User: The target is a Cu-Zn superoxide dismutase from Bacillales: MKKLLVVLLAMLIVGCANDESAPENEEAYEVSATQQDHAPLRPTAVAEVVNTNYDQIGEANFYQDSQGKTVVHTKVEGLKPEGFHGYHIHENGVCEVDAEEGPFMSAGGHFSLSDHDHGHHTGDLPSLYVNEDGTAQATFMLDQFTPEQLLENDVSLIIHEGRDNFANIPDRYQSSESDAPGADEETRSTGDSGDRIGCGVVVAPE

The starting nanobody is: QVQLVESGGGLVQAGGSLRLSCAASGSVTSNNRMGWYRQAPGKQRELVAAIGSRGKIYYADSVKGRFTLSRDNAKNTVYLQMNSLKPEDTAVYYCNVLRRRSYWGQGTQVTVSS

Computed backbone of the complex, before any changes:
Amino acid sequence: MKKLLVVLLAMLIVGCANDESAPENEEAYEVSATQQDHAPLRPTAVAEVVNTNYDQIGEANFYQDSQGKTVVHTKVEGLKPEGFHGYHIHENGVCEVDAEEGPFMSAGGHFSLSDHDHGHHTGDLPSLYVNEDGTAQATFMLDQFTPEQLLENDVSLIIHEGRDNFANIPDRYQSSESDAPGADEETRSTGDSGDRIGCGVVVAPE
Amino acid sequence: QVQLVESGGGLVQAGGSLRLSCAASGSVTSNNRMGWYRQAPGKQRELVAAIGSRGKIYYADSVKGRFTLSRDNAKNTVYLQMNSLKPEDTAVYYCNVLRRRSYWGQGTQVTVSS
């Protein structure tokens, strides 16, 4: 009779321990499907991003997915102010803080594979949002360029202090620096993004 | 693994010339960005010259017209020809290879006497 009571108590403990695992099946399937559909990507190009003190503030990684699209993953810190910052690829693979015209000015203009000076440079990326704590992280899917095209052209990545207007200035406006309506030459070239506060040379990771 | 060996530093009179060499070994190819940086005492390290994967060459404004960077891909070696040297060029010169991260040589001293 005493041994039967111990078996009943042990079964109650086992019953309480077995009940918690069922709700997670959908999350497990989604994780598995995500890993299958997105086999571990190796970056084809990388840029270590520095600020105007040459402090490493983060990186950008450039991937080519299974469909030939370019994926850009950016993670940086120590930026201000909070808000959107212009984000571009520039035509020269150099990050020179002591450049004569100002920090990172030797990187030149925006990178483009076409001869157009329209508001659609090949290297005009979506803007980065900088959080109140100075961090930014974003992933973009793009088809304007491949990572190999960046490596072939010896380019740099620039984060600007100001917002990028993408030269989206309607013809009902006119700059005092232009005798034609719409975006003036400076806006069409730069998107009015201001000073260069982050820079990274785009290189092969290996 | 990347190993960098600099040579060619020394003492020279103002207006003189020196040629720096950097021999790279290990996982270095002509596709790697290579160059030279310098650091004077109490100053931040600064770019002198760099050569990109497609042979595009960048110079600091302070050395343009005086310094010439070249690369011998067969030897995995970069050269910095320094002409018309000034006392302000006095620094430790570091070879650099940029891959995912920077690889640095131990540096070679260049001293330009007035």
């Amino acid at each position: 009779m005493k041994k039967l009571l111990v078996v009943l108590l042990a079964m109650l403990i086992v019953g309480c321990a077995n009940d918690e695992s069922a709700p997670e099946n959908e999350e497990a399937y989604e994780v598995s499907a995500t890993q299958q559909d997105h086999a571990p990507l190796r970056p084809t190009a990388v840029a270590e991003v520095v600020n105007t003190n040459y402090d490493q503030i983060g990186e950008a990684n450039f991937y080519q997915d299974s469909q030939g699209k370019t994926v850009v993953h950016t993670k940086v810190e120590g930026l201000k102010p909070e808000g959107f910052h212009g984000y571009h690829i520039h035509e020269n693979g150099v990050c020179e803080v002591d450049a004569e015209e100002g920090p990172f000015m030797s990187a030149g203009g925006h990178f483009s594979l076409s001869d157009h000076d329209h508001g659609h440079h090949t290297g005009d990326l979506p803007s980065l949002y900088v959080n109140e704590d100075g961090t930014a992280q974003a992933t973009f899917m793009l088809d304007q360029f491949t990572p190999e095209q960046l490596l072939e052209n010896d380019v740099s990545l620039i984060i600007h202090e100001g917002r990028d207007n993408f030269a989206n200035i309607p013809d009902r406006y006119q700059s005092s620096e232009s005798d034609a309506p719409g975006a003036d030459e400076e806006t069409r070239s730069t998107g009015d993004s201001g000073d260069r506060i982050g820079c990274g040379v785009v290189v092969a990771p290996e | 693994q990347v190993q960098l060996v600099e040579s060619g530093g020394g003492l020279v009179q103002a207006g003189g010339s020196l040629r720096l060499s950097c021999a790279a070994s290990g996982s270095v190819t002509s596709n790697n960005r290579m160059g030279w940086y310098r650091q004077a005492p109490g100053k931040q390290r600064e770019l002198v010259a760099a050569i990109g994967s497609r042979g595009k060459i960048y110079y600091a404004d302070s050395v343009k017209g005086r310094f010439t960077l070249s690369r011998d891909n067969a030897k995995n070696t970069v050269y910095l020809q320094m002409n018309s040297l000034k006392p302000e060029d006095t620094a430790v010169y570091y070879c650099n290879v940029l891959r995912r991260r920077s690889y640095w040589g131990q540096g070679t001293q260049v001293t330009v006497s007035s």

What is the site like?

Expert: It combines strand residues such as Val46, Glu59 and Val201, a helical stretch at Leu151 to Asn153, and loops carrying Asn92 to Glu96, Asp154 and Val203 to Glu206. Numbering runs sequentially along each chain, with no antibody scheme. All structures and binding outcomes here are predicted rather than measured.

User: What does R99M do in CDR3?

Expert: It is predicted to be advantageous. The starting nanobody has no reliable placement, whereas this variant settles onto the target. Met99 only grazes the target's Val203, Ala204 and Glu206, so its contacts hardly explain the gain. This becomes the template, the best design so far, on which further swaps are made.

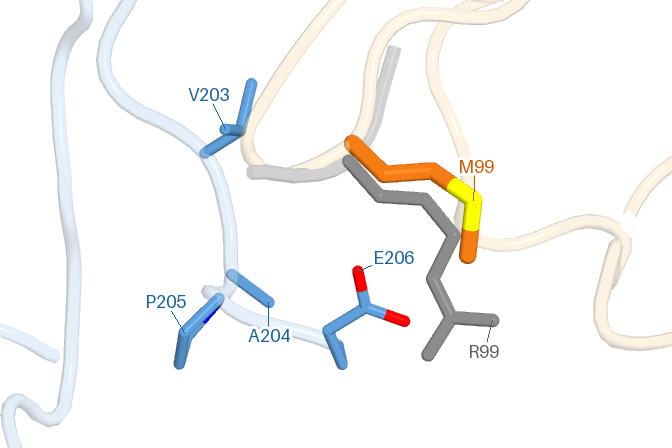
R99M near target Val203, Ala204 and Glu206, with the old side chain gray, the new one orange and target residues blue. In every panel, a dashed line is a polar contact in that particular model; the text counts only contacts that most of the models share.

User: And Y58N in CDR2?

Expert: The calculation strongly disfavors it. The binder's Tyr58 lies against the target's Asn92, Gly93, Val94 and Asp154, hydrogen bonding to the Gly93 backbone and to both backbone and side chain of Asp154. Asparagine probably cannot cover that surface, and the model no longer places the nanobody reliably.

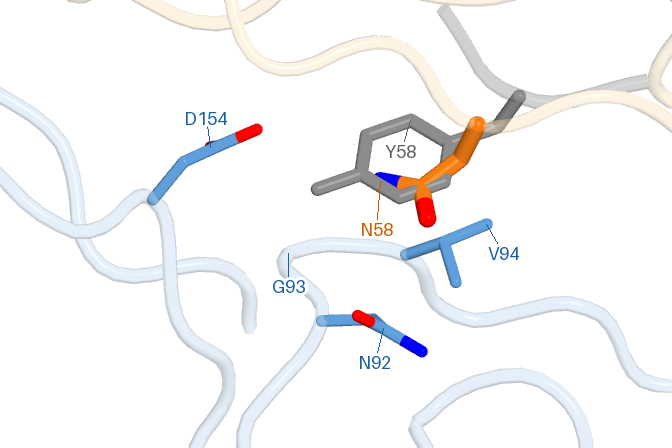
Y58N with target Asn92, Gly93, Val94 and Asp154.

User: What about N32S in CDR1?

Expert: It is predicted to be harmless, with no real gain. Neither asparagine nor serine keeps a consistent contact with the target, which may explain the indifference. The template retains Asn32.

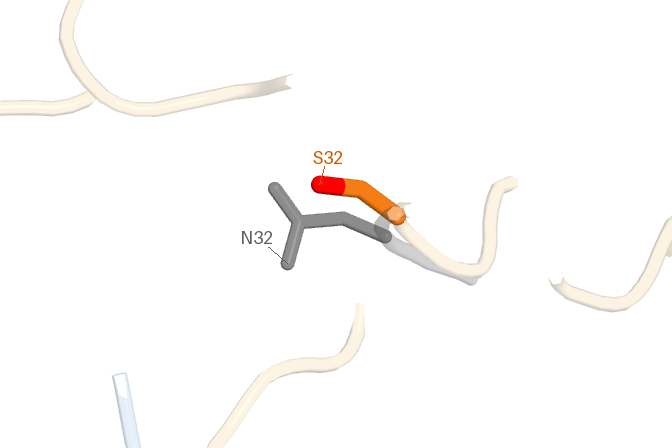
N32S, with no target residue close enough to draw.

User: How does Y58Q fare?

Expert: The variant is predicted to bind far worse. Glutamine is longer than asparagine and can also hydrogen bond, yet no dependable complex forms. An amide apparently cannot replace a broad, rigid ring against the target's Asn92 to Val94 loop.

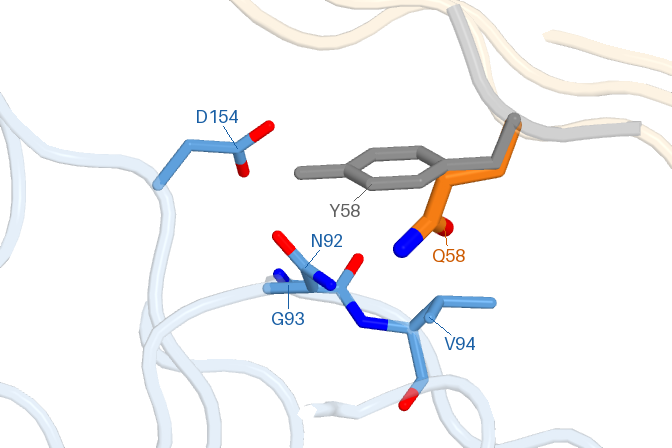
Y58Q laid onto the earlier design's pose, with target Asn92, Gly93, Val94 and Asp154.

User: And Y58V?

Expert: This swap is predicted to be very damaging. Valine is hydrophobic but lacks tyrosine's reach and hydroxyl, and the placement again becomes uncertain. The position seems to need size and polar bonding together.

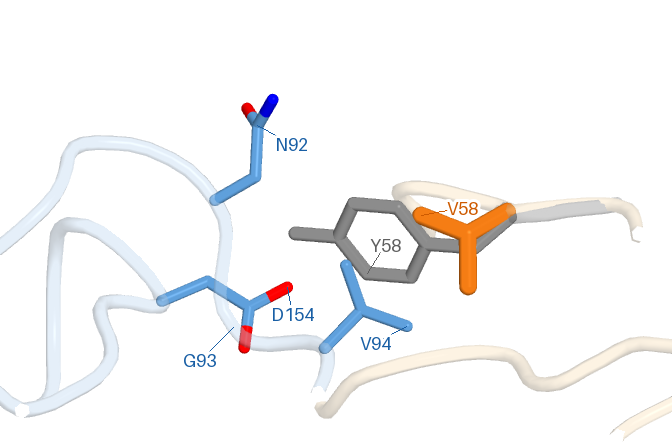
Y58V laid onto the earlier design's pose, with target Asn92, Gly93, Val94 and Asp154.

User: What happens with R54Y+R100L?

Expert: By the model, this design is much less likely to bind. In the template, Arg54 rests on the target's Glu152 and hydrogen bonds to its backbone, while Arg100 meets the target's Val46 and forms a salt bridge with Glu59. The variant has no convincing docked position, and this trial alone cannot apportion the blame.

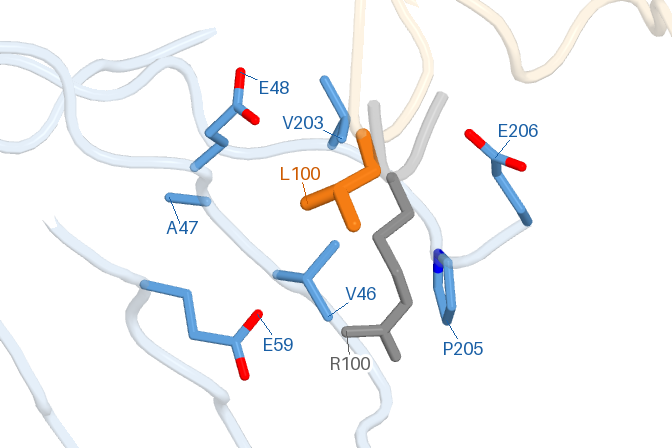
R100L with target Val46, Glu48, Glu59 and Val203.

User: What does K56R do in CDR2?

Expert: It is predicted to be very harmful. The binder's Lys56 hydrogen bonds to the target's Asn92. Arginine keeps the charge, but the complex loses its defined arrangement, perhaps because the wide, flat guanidinium fits poorly where lysine's compact amine sits.

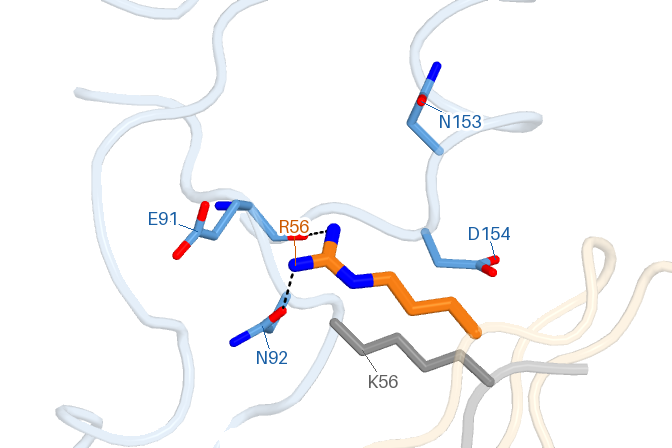
K56R with target Glu91, Asn92, Asn153 and Asp154.

User: And M99P?

Expert: It is heavily disfavored by the calculation. Losing methionine's faint contacts with the target's Val203, Ala204 and Glu206 seems too little to explain why reliable docking disappears. Proline restricts the backbone and may distort CDR3.

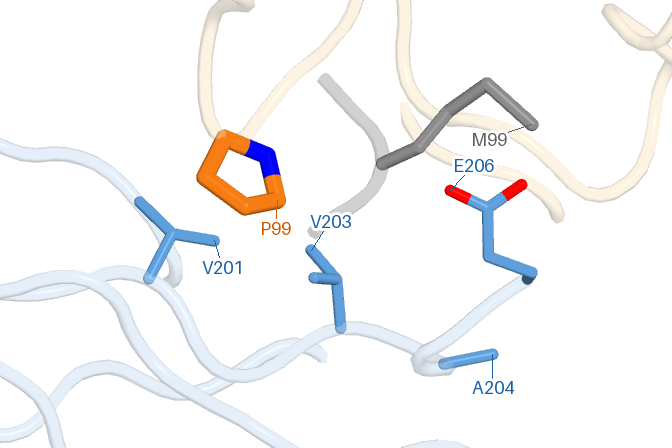
M99P laid onto the earlier design's pose, with target Val201, Val203, Ala204 and Glu206.

User: How about S53W+L98V?

Expert: Predicted binding is far worse. The binder's Ser53 hydrogen bonds to the backbone of the target's Leu151, and Leu98 nestles against the target's Val201 and Val203. The variant finds no settled position. Tryptophan may crowd the helix, or valine may fall short of the hydrophobic patch, but the two effects cannot be separated.

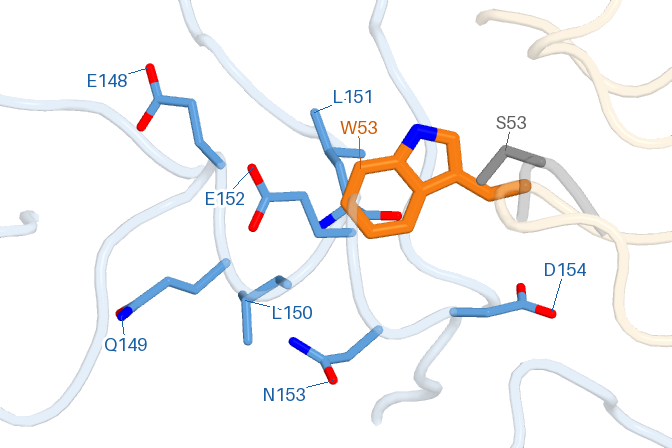
S53W laid onto the earlier design's pose, with target residues Glu148 to Asp154.

User: What does R100L do alone?

Expert: It is predicted to be severely damaging. Leucine could in principle touch the target's Val46, but it cannot form arginine's salt bridge with Glu59, and the docking becomes unreliable. That charge pair probably matters, and this swap is enough to account for the R54Y+R100L result.

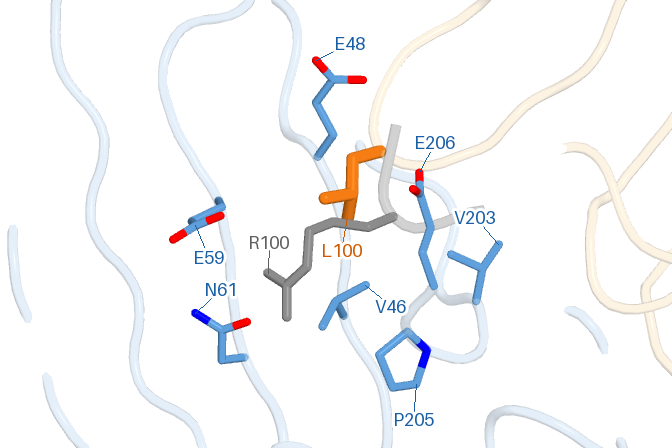
R100L with target Val46, Glu48, Glu59 and Asn61.

User: And R33L in CDR1?

Expert: The model makes binding much less likely. The binder's Arg33 hydrogen bonds to the target's Gly93 backbone and leans on Val201. Leucine's side chain cannot donate that bond, which may be why no clear binding position remains.

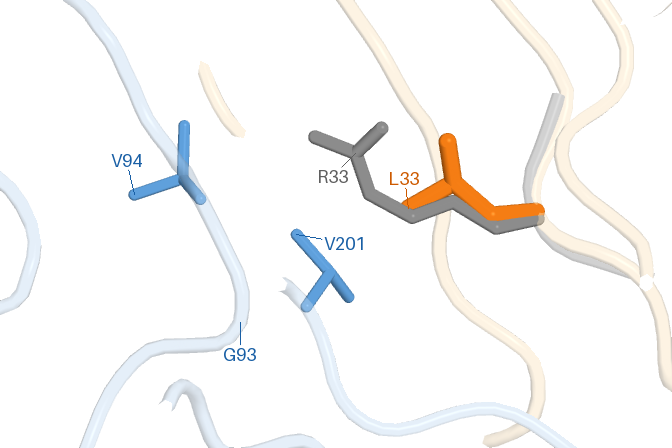
R33L laid onto the earlier design's pose, with target Gly93, Val94 and Val201.

User: What about R33K+R54Y?

Expert: The pair is favored by the calculation. Lys33 keeps the bond to the target's Gly93 backbone and exchanges the Val201 contact for a salt bridge with Asp154. Tyr54 gives up arginine's bond to the target's Glu152 backbone but lies against both Leu151 and Glu152. The new charge pair, the ring's packing or both could be responsible. Both swaps enter the template.

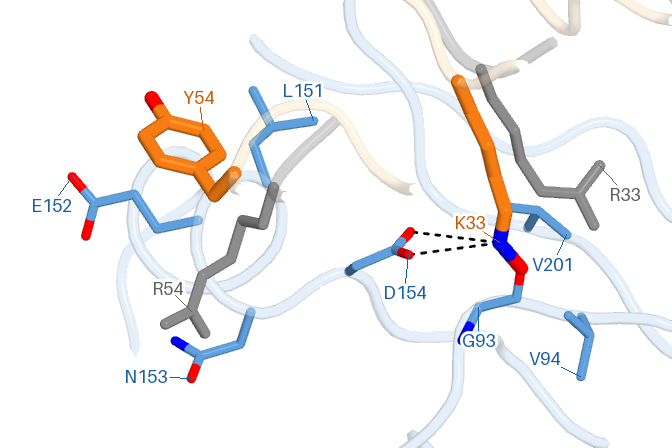
R33K+R54Y with target Gly93, Leu151, Glu152, Asp154 and Val201.

User: How does S53T+Y58V fare?

Expert: It is predicted to bind worse. Ser53 now only brushes the target's Leu151, and Thr53 makes no lasting contact. Val58 still reaches the target's Asn92 but loses tyrosine's other contacts, including its hydrogen bonds. That loss is a plausible cause, given Y58V earlier, though threonine may contribute.

The framework contacts also shift. The binder's Gln44 meets the target's Asp98, Leu47 trades packing against the target's Glu96 for a backbone hydrogen bond, and Asp61 leaves the target's like-charged Glu100. The template stays unchanged.

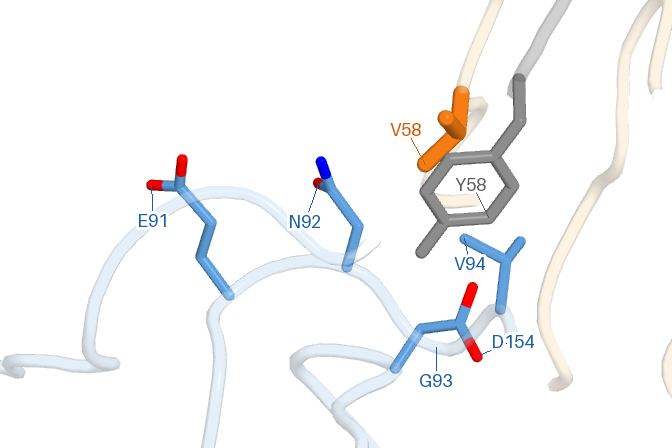
Y58V with target Asn92, Gly93, Val94 and Asp154.

User: And M99Y?

Expert: The calculation strongly disfavors it. In this template Met99 rests against the target's Glu206, whereas the tyrosine variant cannot be placed with confidence. A bulky ring may fit less easily than a flexible chain.

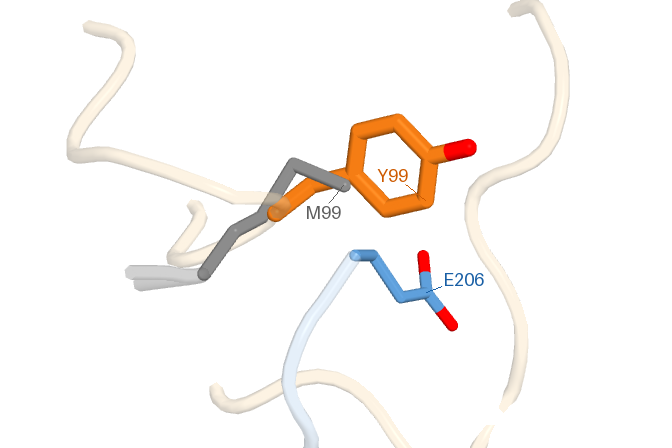
M99Y laid onto the earlier design's pose, with target Glu206.

User: What about M99G?

Expert: It is predicted to be very harmful. Glycine removes the side chain that meets the target's Glu206 and may loosen CDR3, and no well-defined complex emerges. Since arginine, proline and tyrosine also trail methionine, a neutral, flexible side chain of moderate size seems to suit this position.

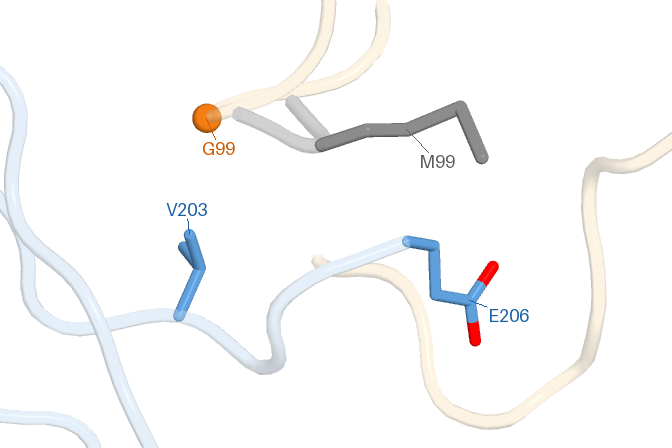
M99G laid onto the earlier design's pose, with target Val203 and Glu206.

User: What does N31L do in CDR1?

Expert: It is predicted to be helpful and joins the template. Asn31 has no persistent target contact, and Leu31 just skims the target's Ala204, so the benefit may be indirect. The binder's Lys33 gains packing against the target's Asp154 and Val201. Its Tyr58 gains a hydrogen bond to the target's Glu96, while losing its packing against Gly93 and its bonds to the Gly93 and Asp154 backbones.

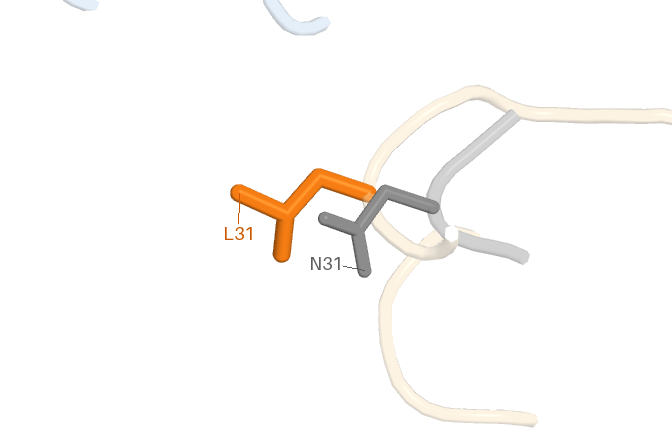
N31L, with no target residue close enough to draw.

User: Which design is best overall?

Expert: The one carrying N31L+R33K+R54Y+R99M, which has a confidently modelled interface and is predicted to bind far better than the start: QVQLVESGGGLVQAGGSLRLSCAASGSVTSLNKMGWYRQAPGKQRELVAAIGSYGKIYYADSVKGRFTLSRDNAKNTVYLQMNSLKPEDTAVYYCNVLMRRSYWGQGTQVTVSS

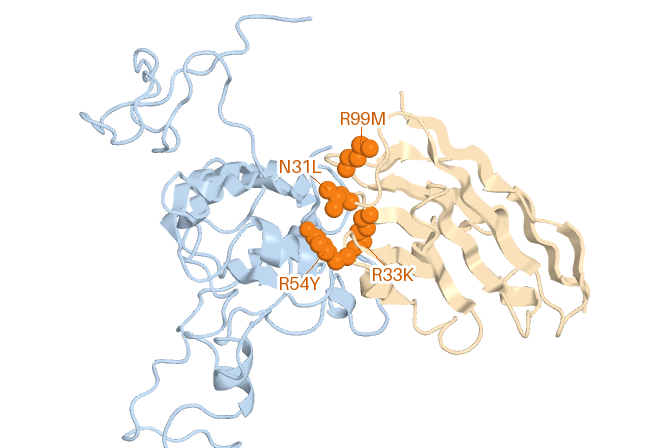
The whole final complex, with the target pale blue, the binder pale orange and side chains that differ from the start as orange spheres.

User: What does this target want from a binder?

Expert: The predictions favor well-placed positive charges on this acidic surface. The binder's Lys33 pairs with the target's Asp154 and bonds to the Gly93 backbone. Lys56 bonds to the target's Asn92 and the backbones of Glu91 and Asn153. Arg100 pairs with the target's Glu59, bonds to Asn61 and touches Val46.

Around these, they favor aromatic and hydrophobic side chains. Tyr58 meets the target's Val94 and Glu96, as does framework Leu47. Tyr54 covers the target's Leu151 and Glu152, and Leu98 its Val201 and Val203, though neither position is tested alone. Methionine is preferred at binder position 99 and leucine at 31, while 32 accepts serine.

The predictions argue against smaller replacements for Tyr58, leucine at 33 or 100, arginine at 56, and arginine, proline, tyrosine or glycine at 99.